User: The target is small ribosomal subunit protein bS20 from unclassified Candidatus Dependentiae.

Target sequence: MANTKSAKKNIRKSEQRRLVNASRRTAVKTSIKKVNVALEAGATKEVAEQLLRTVSAELGRAKSKGTIHRNAAARRMSRLAKKVAGAYATK

Starting minibinder: SRVWTFIAPEVVIIIRDSGDGTVKVYIVFDDGTVERFTIPVKSEEEAEEVVRRLIEMAIRYLRENGMEFKFFPN

Folding the sequences together gives this model.
């Protein structure tokens, strides 16, 4: 019970970070981090796949803006998709 | 082990009842910062109460900040 206050504190910290970080996001890097943390946390396959779709969208955006070459985007997506598939292969 | 997840534009919140006497929380922010918390519980009944309270807090936070979110109950 005592640690419920810690979780509450960190939800408020998330609100403050949202206000500070609105202009500083690195969307591709963060979207990949979300997948990796979800795998660490034991999230469901459905959650991991939803987060992987976000990575695909962010890589597509970066490719369109010339930030990343299409072959590099495809390779990053393939590696991450294999990692997700491996995490759920026996489940 | 049961897991509940919120996916929102600026944050992902994951709550896990590990079944080992703990409830774990993972929060991933848009700046790449990750917060990890472990909440000890003395029983499954306490774990269920803690999880319910965490879910309520997450929903309130997301709504108060105007974030549309998708909830994945497990």
């Amino acid at each position: 019970m005592a640690n419920t206050k810690s979780a509450k504190k960190n939800i408020r910290k998330s609100e403050q970070r949202r206000l500070v970080n609105a202009s500083r996001r690195t969307a591709v890097k963060t979207s990949i981090k979300k997948v990796n943390v979800a795998l660490e946390a034991g999230a469901t396959k459905e959650v991991a796949e939803q987060l992987l779709r976000t990575v695909s969208a962010e890589l597509g955006r970066a490719k369109s803006k010339g930030t990343i070459h299409r072959n590099a985007a495809a390779r990053r997506m393939s590696r991450l998709a294999k990692k997700v598939a491996g995490a759920y292969a026996t489940k | 082990s049961r897991v509940w997840t919120f996916i929102a534009p600026e944050v992902v919140i994951i709550i896990r009842d590990s079944g080992d006497g703990t409830v774990k929380v993972y929060i991933v922010f848009d700046d790449g910062t990750v917060e990890r918390f472990t909440i000890p519980v003395k029983s499954e009944e306490e774990a269920e109460e803690v999880v319910r309270r965490l879910i309520e807090m997450a929903i309130r936070y997301l709504r108060e900040n105007g974030m549309e979110f998708k909830f994945f109950p497990n």

Model: All structures and binding changes here are computational predictions, not laboratory measurements.

User: Binder R16, on strand 2, grazes target E40, A41 and G42. Could R16D boost predicted affinity?

Model: No, predicted binding drops sharply. The binder docks differently, with D16 against target L39. A short, negative side chain may be unwelcome near target E40.

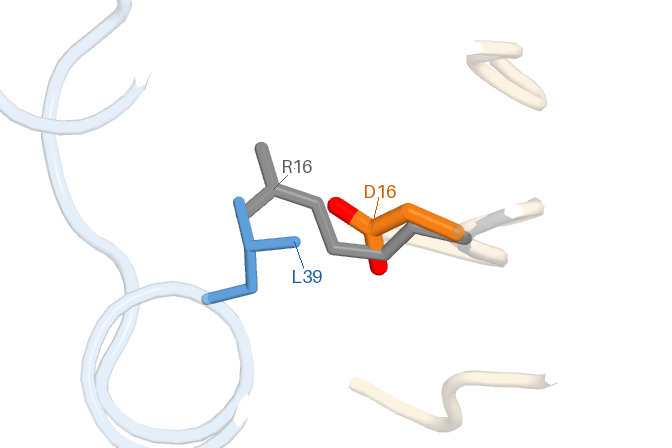
R16D by target L39, with the old binder overlaid on the new pose; close-ups show old side chains gray, new ones orange and target residues blue. Throughout, dashed lines are the polar contacts of just the one model drawn; only those that persist from model to model count as bonds in the text.

User: Binder E35, on strand 4, has no stable target contact. Identify the predicted impact of E35D.

Model: Computed binding strength decreases greatly, and no reliable pose emerges. The charge is unchanged, so length may matter, though the parent's contacts don't show why.

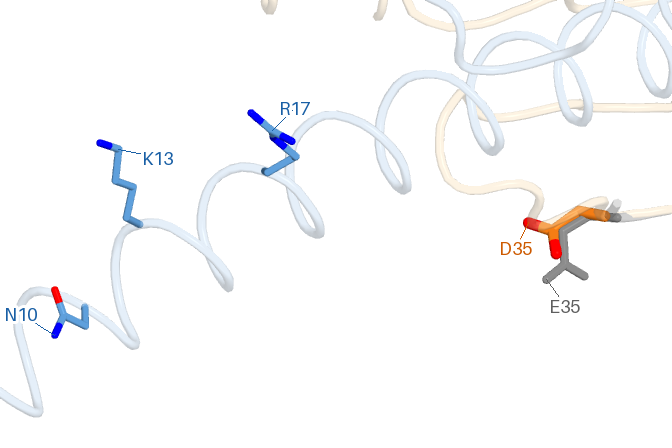
E35D with target N10, K13 and R17.

User: Binder A8, on strand 1, also lacks a lasting contact. If we make A8V, do we lose affinity?

Model: No, predicted affinity is kept. The pose shifts, V8 brushes target K34, and binder P9 gains a backbone hydrogen bond to it, without net benefit. The parent stays.

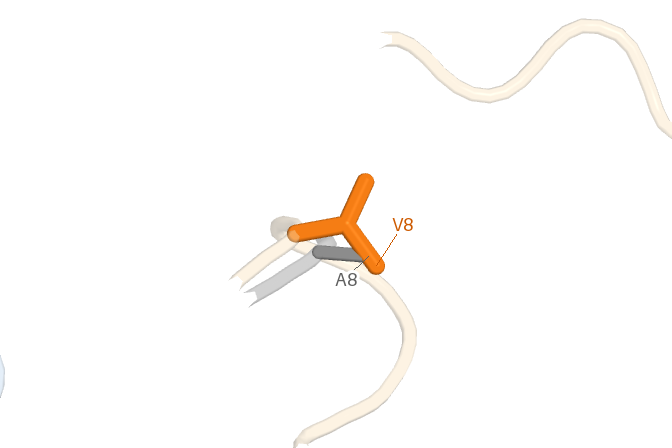
A8V in close-up.

User: Binder Y61, on the helix, makes no regular target contact. Is Y61F predicted to bind stronger or weaker?

Model: Weaker, in the model. The pose shifts and F61 lies against target M77. Losing the hydroxyl may let the ring favor a less useful hydrophobic contact.

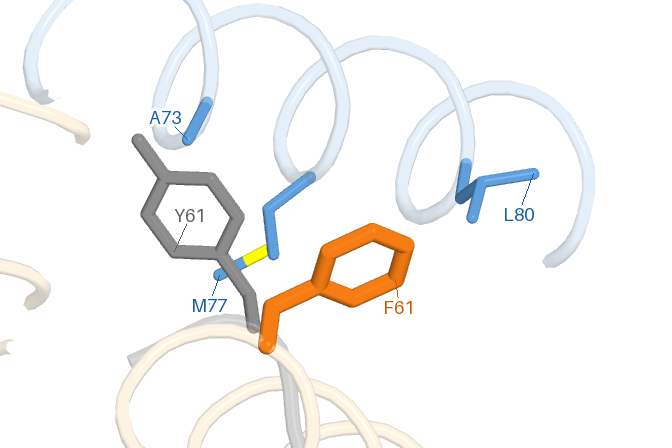
Y61F with target A73, M77 and L80, the old binder overlaid on the new pose.

User: Binder V12, on strand 2, rests against target K34. Would V12Q hurt binding?

Model: Yes, it's predicted to hurt badly, leaving no dependable pose. Valine probably fits against the lysine's hydrocarbon stem in a way that longer, polar glutamine cannot.

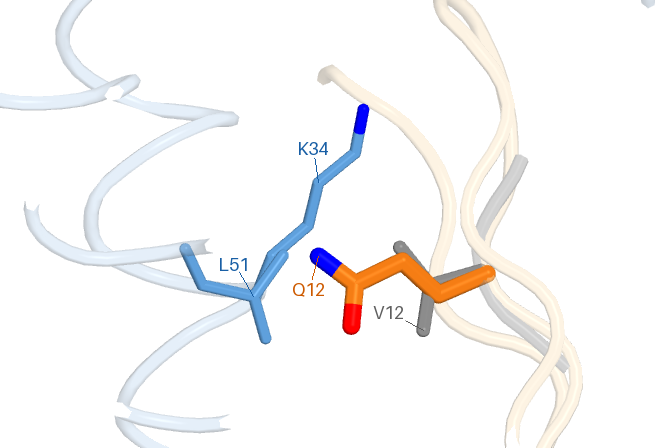
V12Q with target K34 and L51, the variant overlaid on the earlier pose.

User: Binder K70, on strand 5, skims target Q50. Could K70N boost affinity?

Model: Yes, it likely boosts binding, and this becomes the parent. The pose shifts and N70 has no steady contact. Removing a positive charge may help against such a basic target.

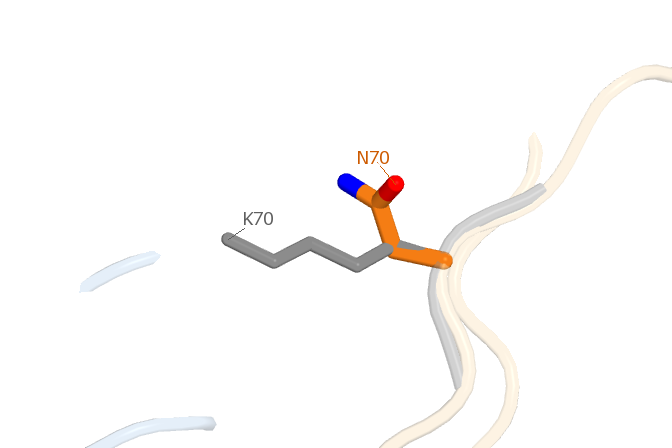
K70N, with the old binder overlaid on the new pose.

User: Binder V3, on strand 1, lightly touches target A41, G42 and A43. What is the predicted impact of V3H?

Model: Modelled binding strength decreases steeply. H3 presses against target G42 and A43 and hydrogen-bonds to the G42 backbone. Despite those contacts, the ring may be too bulky beside this loop.

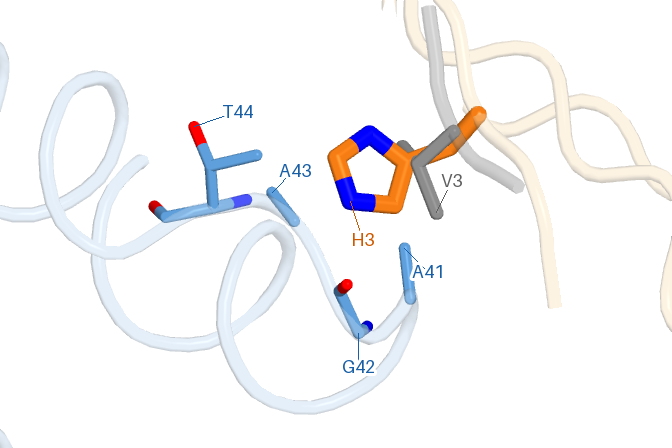
V3H with target A41, G42, A43 and T44.

User: Binder R36, on strand 4, forms a salt bridge with target E40. Does R36L cost us affinity?

Model: No, computed affinity holds, and the parent stays. L36 has no stable contact and binder Y26 loses target E40, while binder F72 gains packing on target Q50. The bridge appears dispensable.

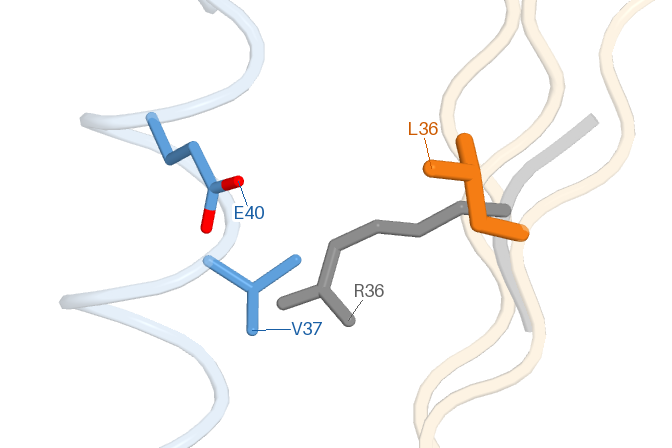
R36L with target V37 and E40.

User: In this parent, binder R16 hydrogen-bonds to the backbone of target A41. Is R16Q predicted stronger or weaker?

Model: Much weaker, by prediction. The binder adopts another pose, where Q16 packs against target L39 and hydrogen-bonds to its backbone. Both acidic and neutral replacements move the binder, suggesting that arginine's reach or positive charge sets its position.

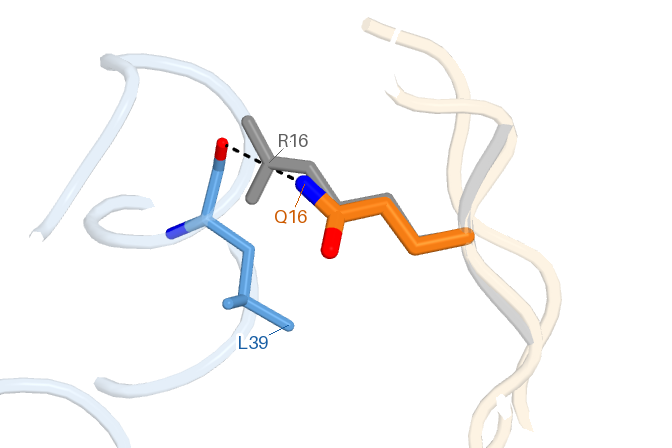
R16Q by target L39, with the old binder overlaid on the new pose.

User: Binder I7, on strand 1, nestles against target Q50 and L51. Would I7F hurt how the binder sticks?

Model: Yes, the predicted loss is large, and no convincing pose remains. Both residues are hydrophobic, so shape is the likely issue: a rigid ring may not fit here.

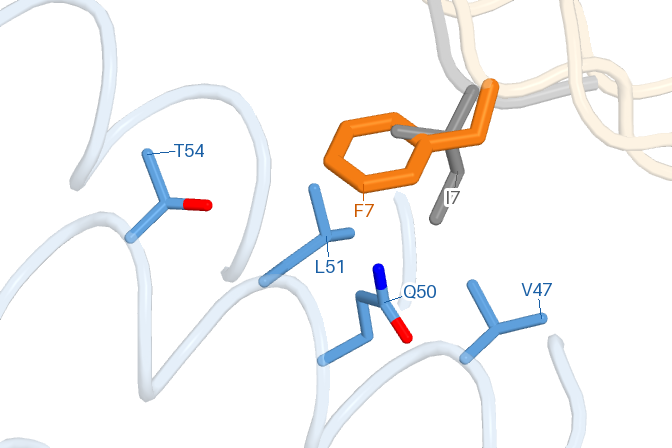
I7F with target V47, Q50, L51 and T54.

User: Binder P73, on strand 5, has no consistent target contact. Could P73S improve affinity?

Model: Yes, binding is expected to improve, and P73S joins the parent. S73 only brushes target T44. Replacing proline may relax the strand's end, though the contacts leave this uncertain.

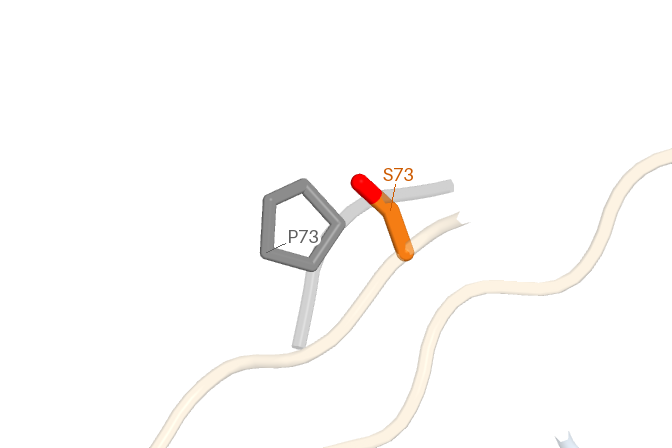
P73S in close-up.

User: Back to binder V12, lying against target K34. Identify the predicted impact of V12A.

Model: Predicted binding strength decreases heavily. A12 still meets target K34, binder A8 and P9 gain backbone hydrogen bonds to it, and binder I14 reaches target V37. However, binder I7 loses target Q50, and binder D30 loses its salt bridge to target K34. Together with V12Q, this suggests that valine's size and shape keep the sheet seated.

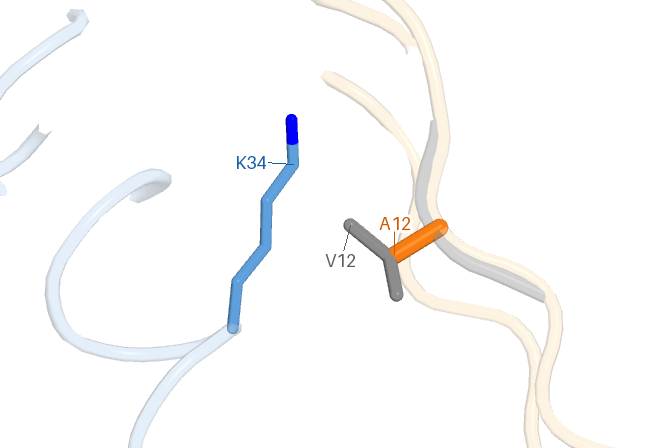
V12A by target K34, with the old binder overlaid on the new pose.

User: Binder V34, on strand 4, sits against target K33 and V37. If we make V34Q, does affinity fall?

Model: Yes, modelled affinity falls. Q34 only skims those residues, and binder Y26 loses target E40. A polar amide probably suits this hydrophobic patch less well.

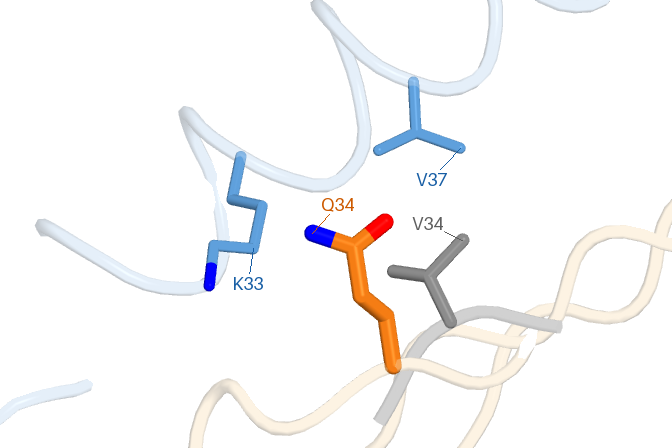
V34Q with target K33 and V37.

User: Binder N74, at the C-terminus, packs against target T44. Should we expect stronger or weaker binding from N74K?

Model: Weaker, the model predicts. K74 still packs there, so the contacts offer no explanation. Added positive charge is a possible cause.

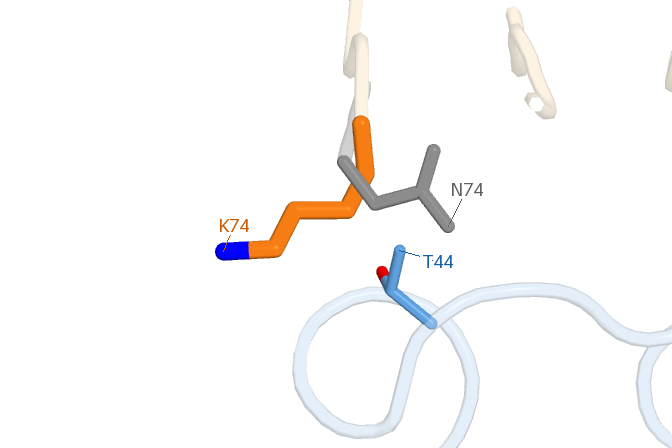
N74K with target T44.

User: Binder E10, in a loop, has no persistent target contact. Would E10R hurt binding?

Model: No, it's predicted to help, and E10R is carried forward. R10 just grazes target K34, but binder F29 now packs against target S14 and R18, and binder D31 against target R18. The benefit may be indirect, and shows that positive charge isn't always penalized.

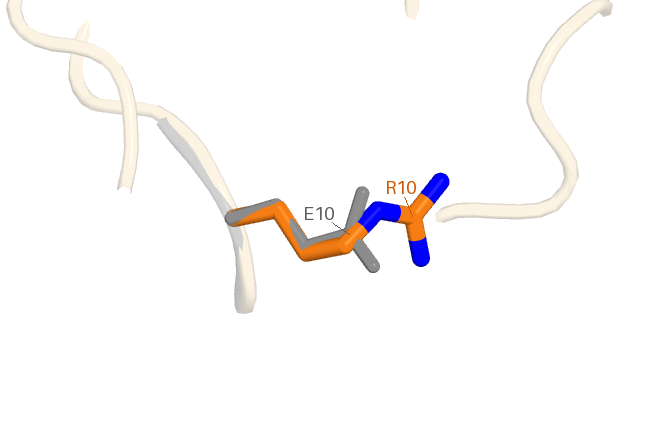
E10R, with the old binder overlaid on the new pose.

User: Binder F37, on strand 4, packs against target N10 and I11. Could F37M boost affinity?

Model: No, binding likely stays level, so the parent remains. M37 contacts target A7 and N10, suggesting that a flexible hydrophobic chain can replace the ring.

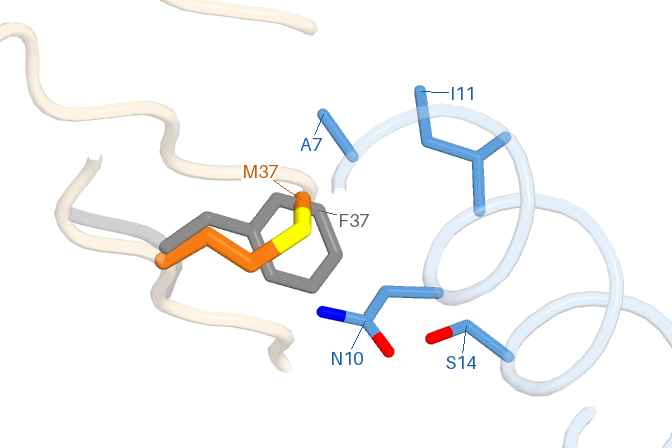
F37M with target A7, N10, I11 and S14.

User: Binder N70 now just brushes target Q50. What is the predicted impact of N70T?

Model: Computed binding strength is essentially unaffected, and the parent stays. T70 has no steady contact, the pose shifts, and binder F29 and D31 lose the packing gained with E10R. Those contacts may therefore be optional, and either small neutral residue seems acceptable here.

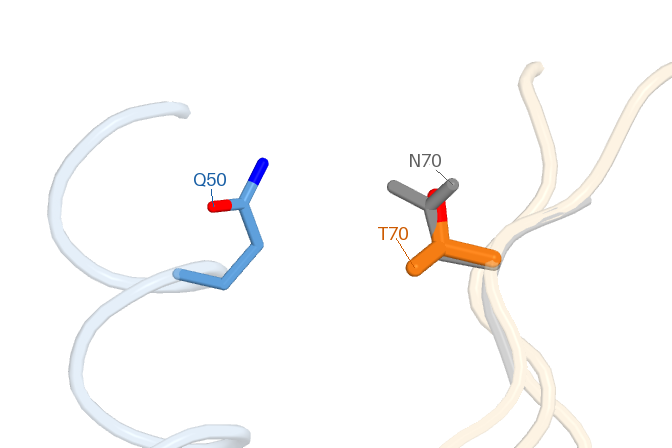
N70T with target Q50.

User: Which design is best overall?

Model: K70N+P73S+E10R, which has a confidently modelled interface and is predicted to bind far better than the start.

Final sequence: SRVWTFIAPRVVIIIRDSGDGTVKVYIVFDDGTVERFTIPVKSEEEAEEVVRRLIEMAIRYLRENGMEFNFFSN

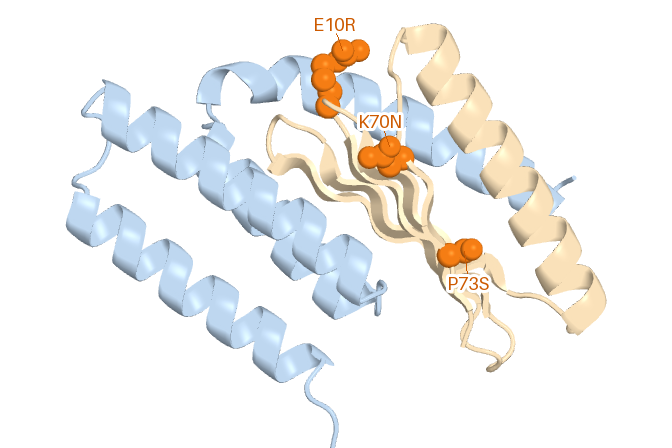
The final complex, with the target pale blue, the binder pale orange and substituted side chains as orange spheres.

User: What does this target want from a binder?

Model: The predictions favor a sheet presenting medium-sized, branched hydrophobic side chains: binder V12 on target K34, binder V34 on target K33 and V37, binder I7 on target V47, Q50 and L51, and binder V3 on target A43. They also favor arginine at binder position 16, reaching the target A41 backbone, and glutamate at 35, which in the final model hydrogen-bonds to target S14 and forms a salt bridge with target R17. Binder I14, Y26, V28 and F72 add packing but are untested.

At the edges, the models prefer a small neutral residue at binder position 70, serine at 73 and arginine at 10, while tolerating leucine at 36 and methionine at 37. They disfavor rings at 3 and 7, glutamine at 12 or 34, alanine at 12, the shorter residues tried at 16 and 35, phenylalanine at 61 and lysine at 74.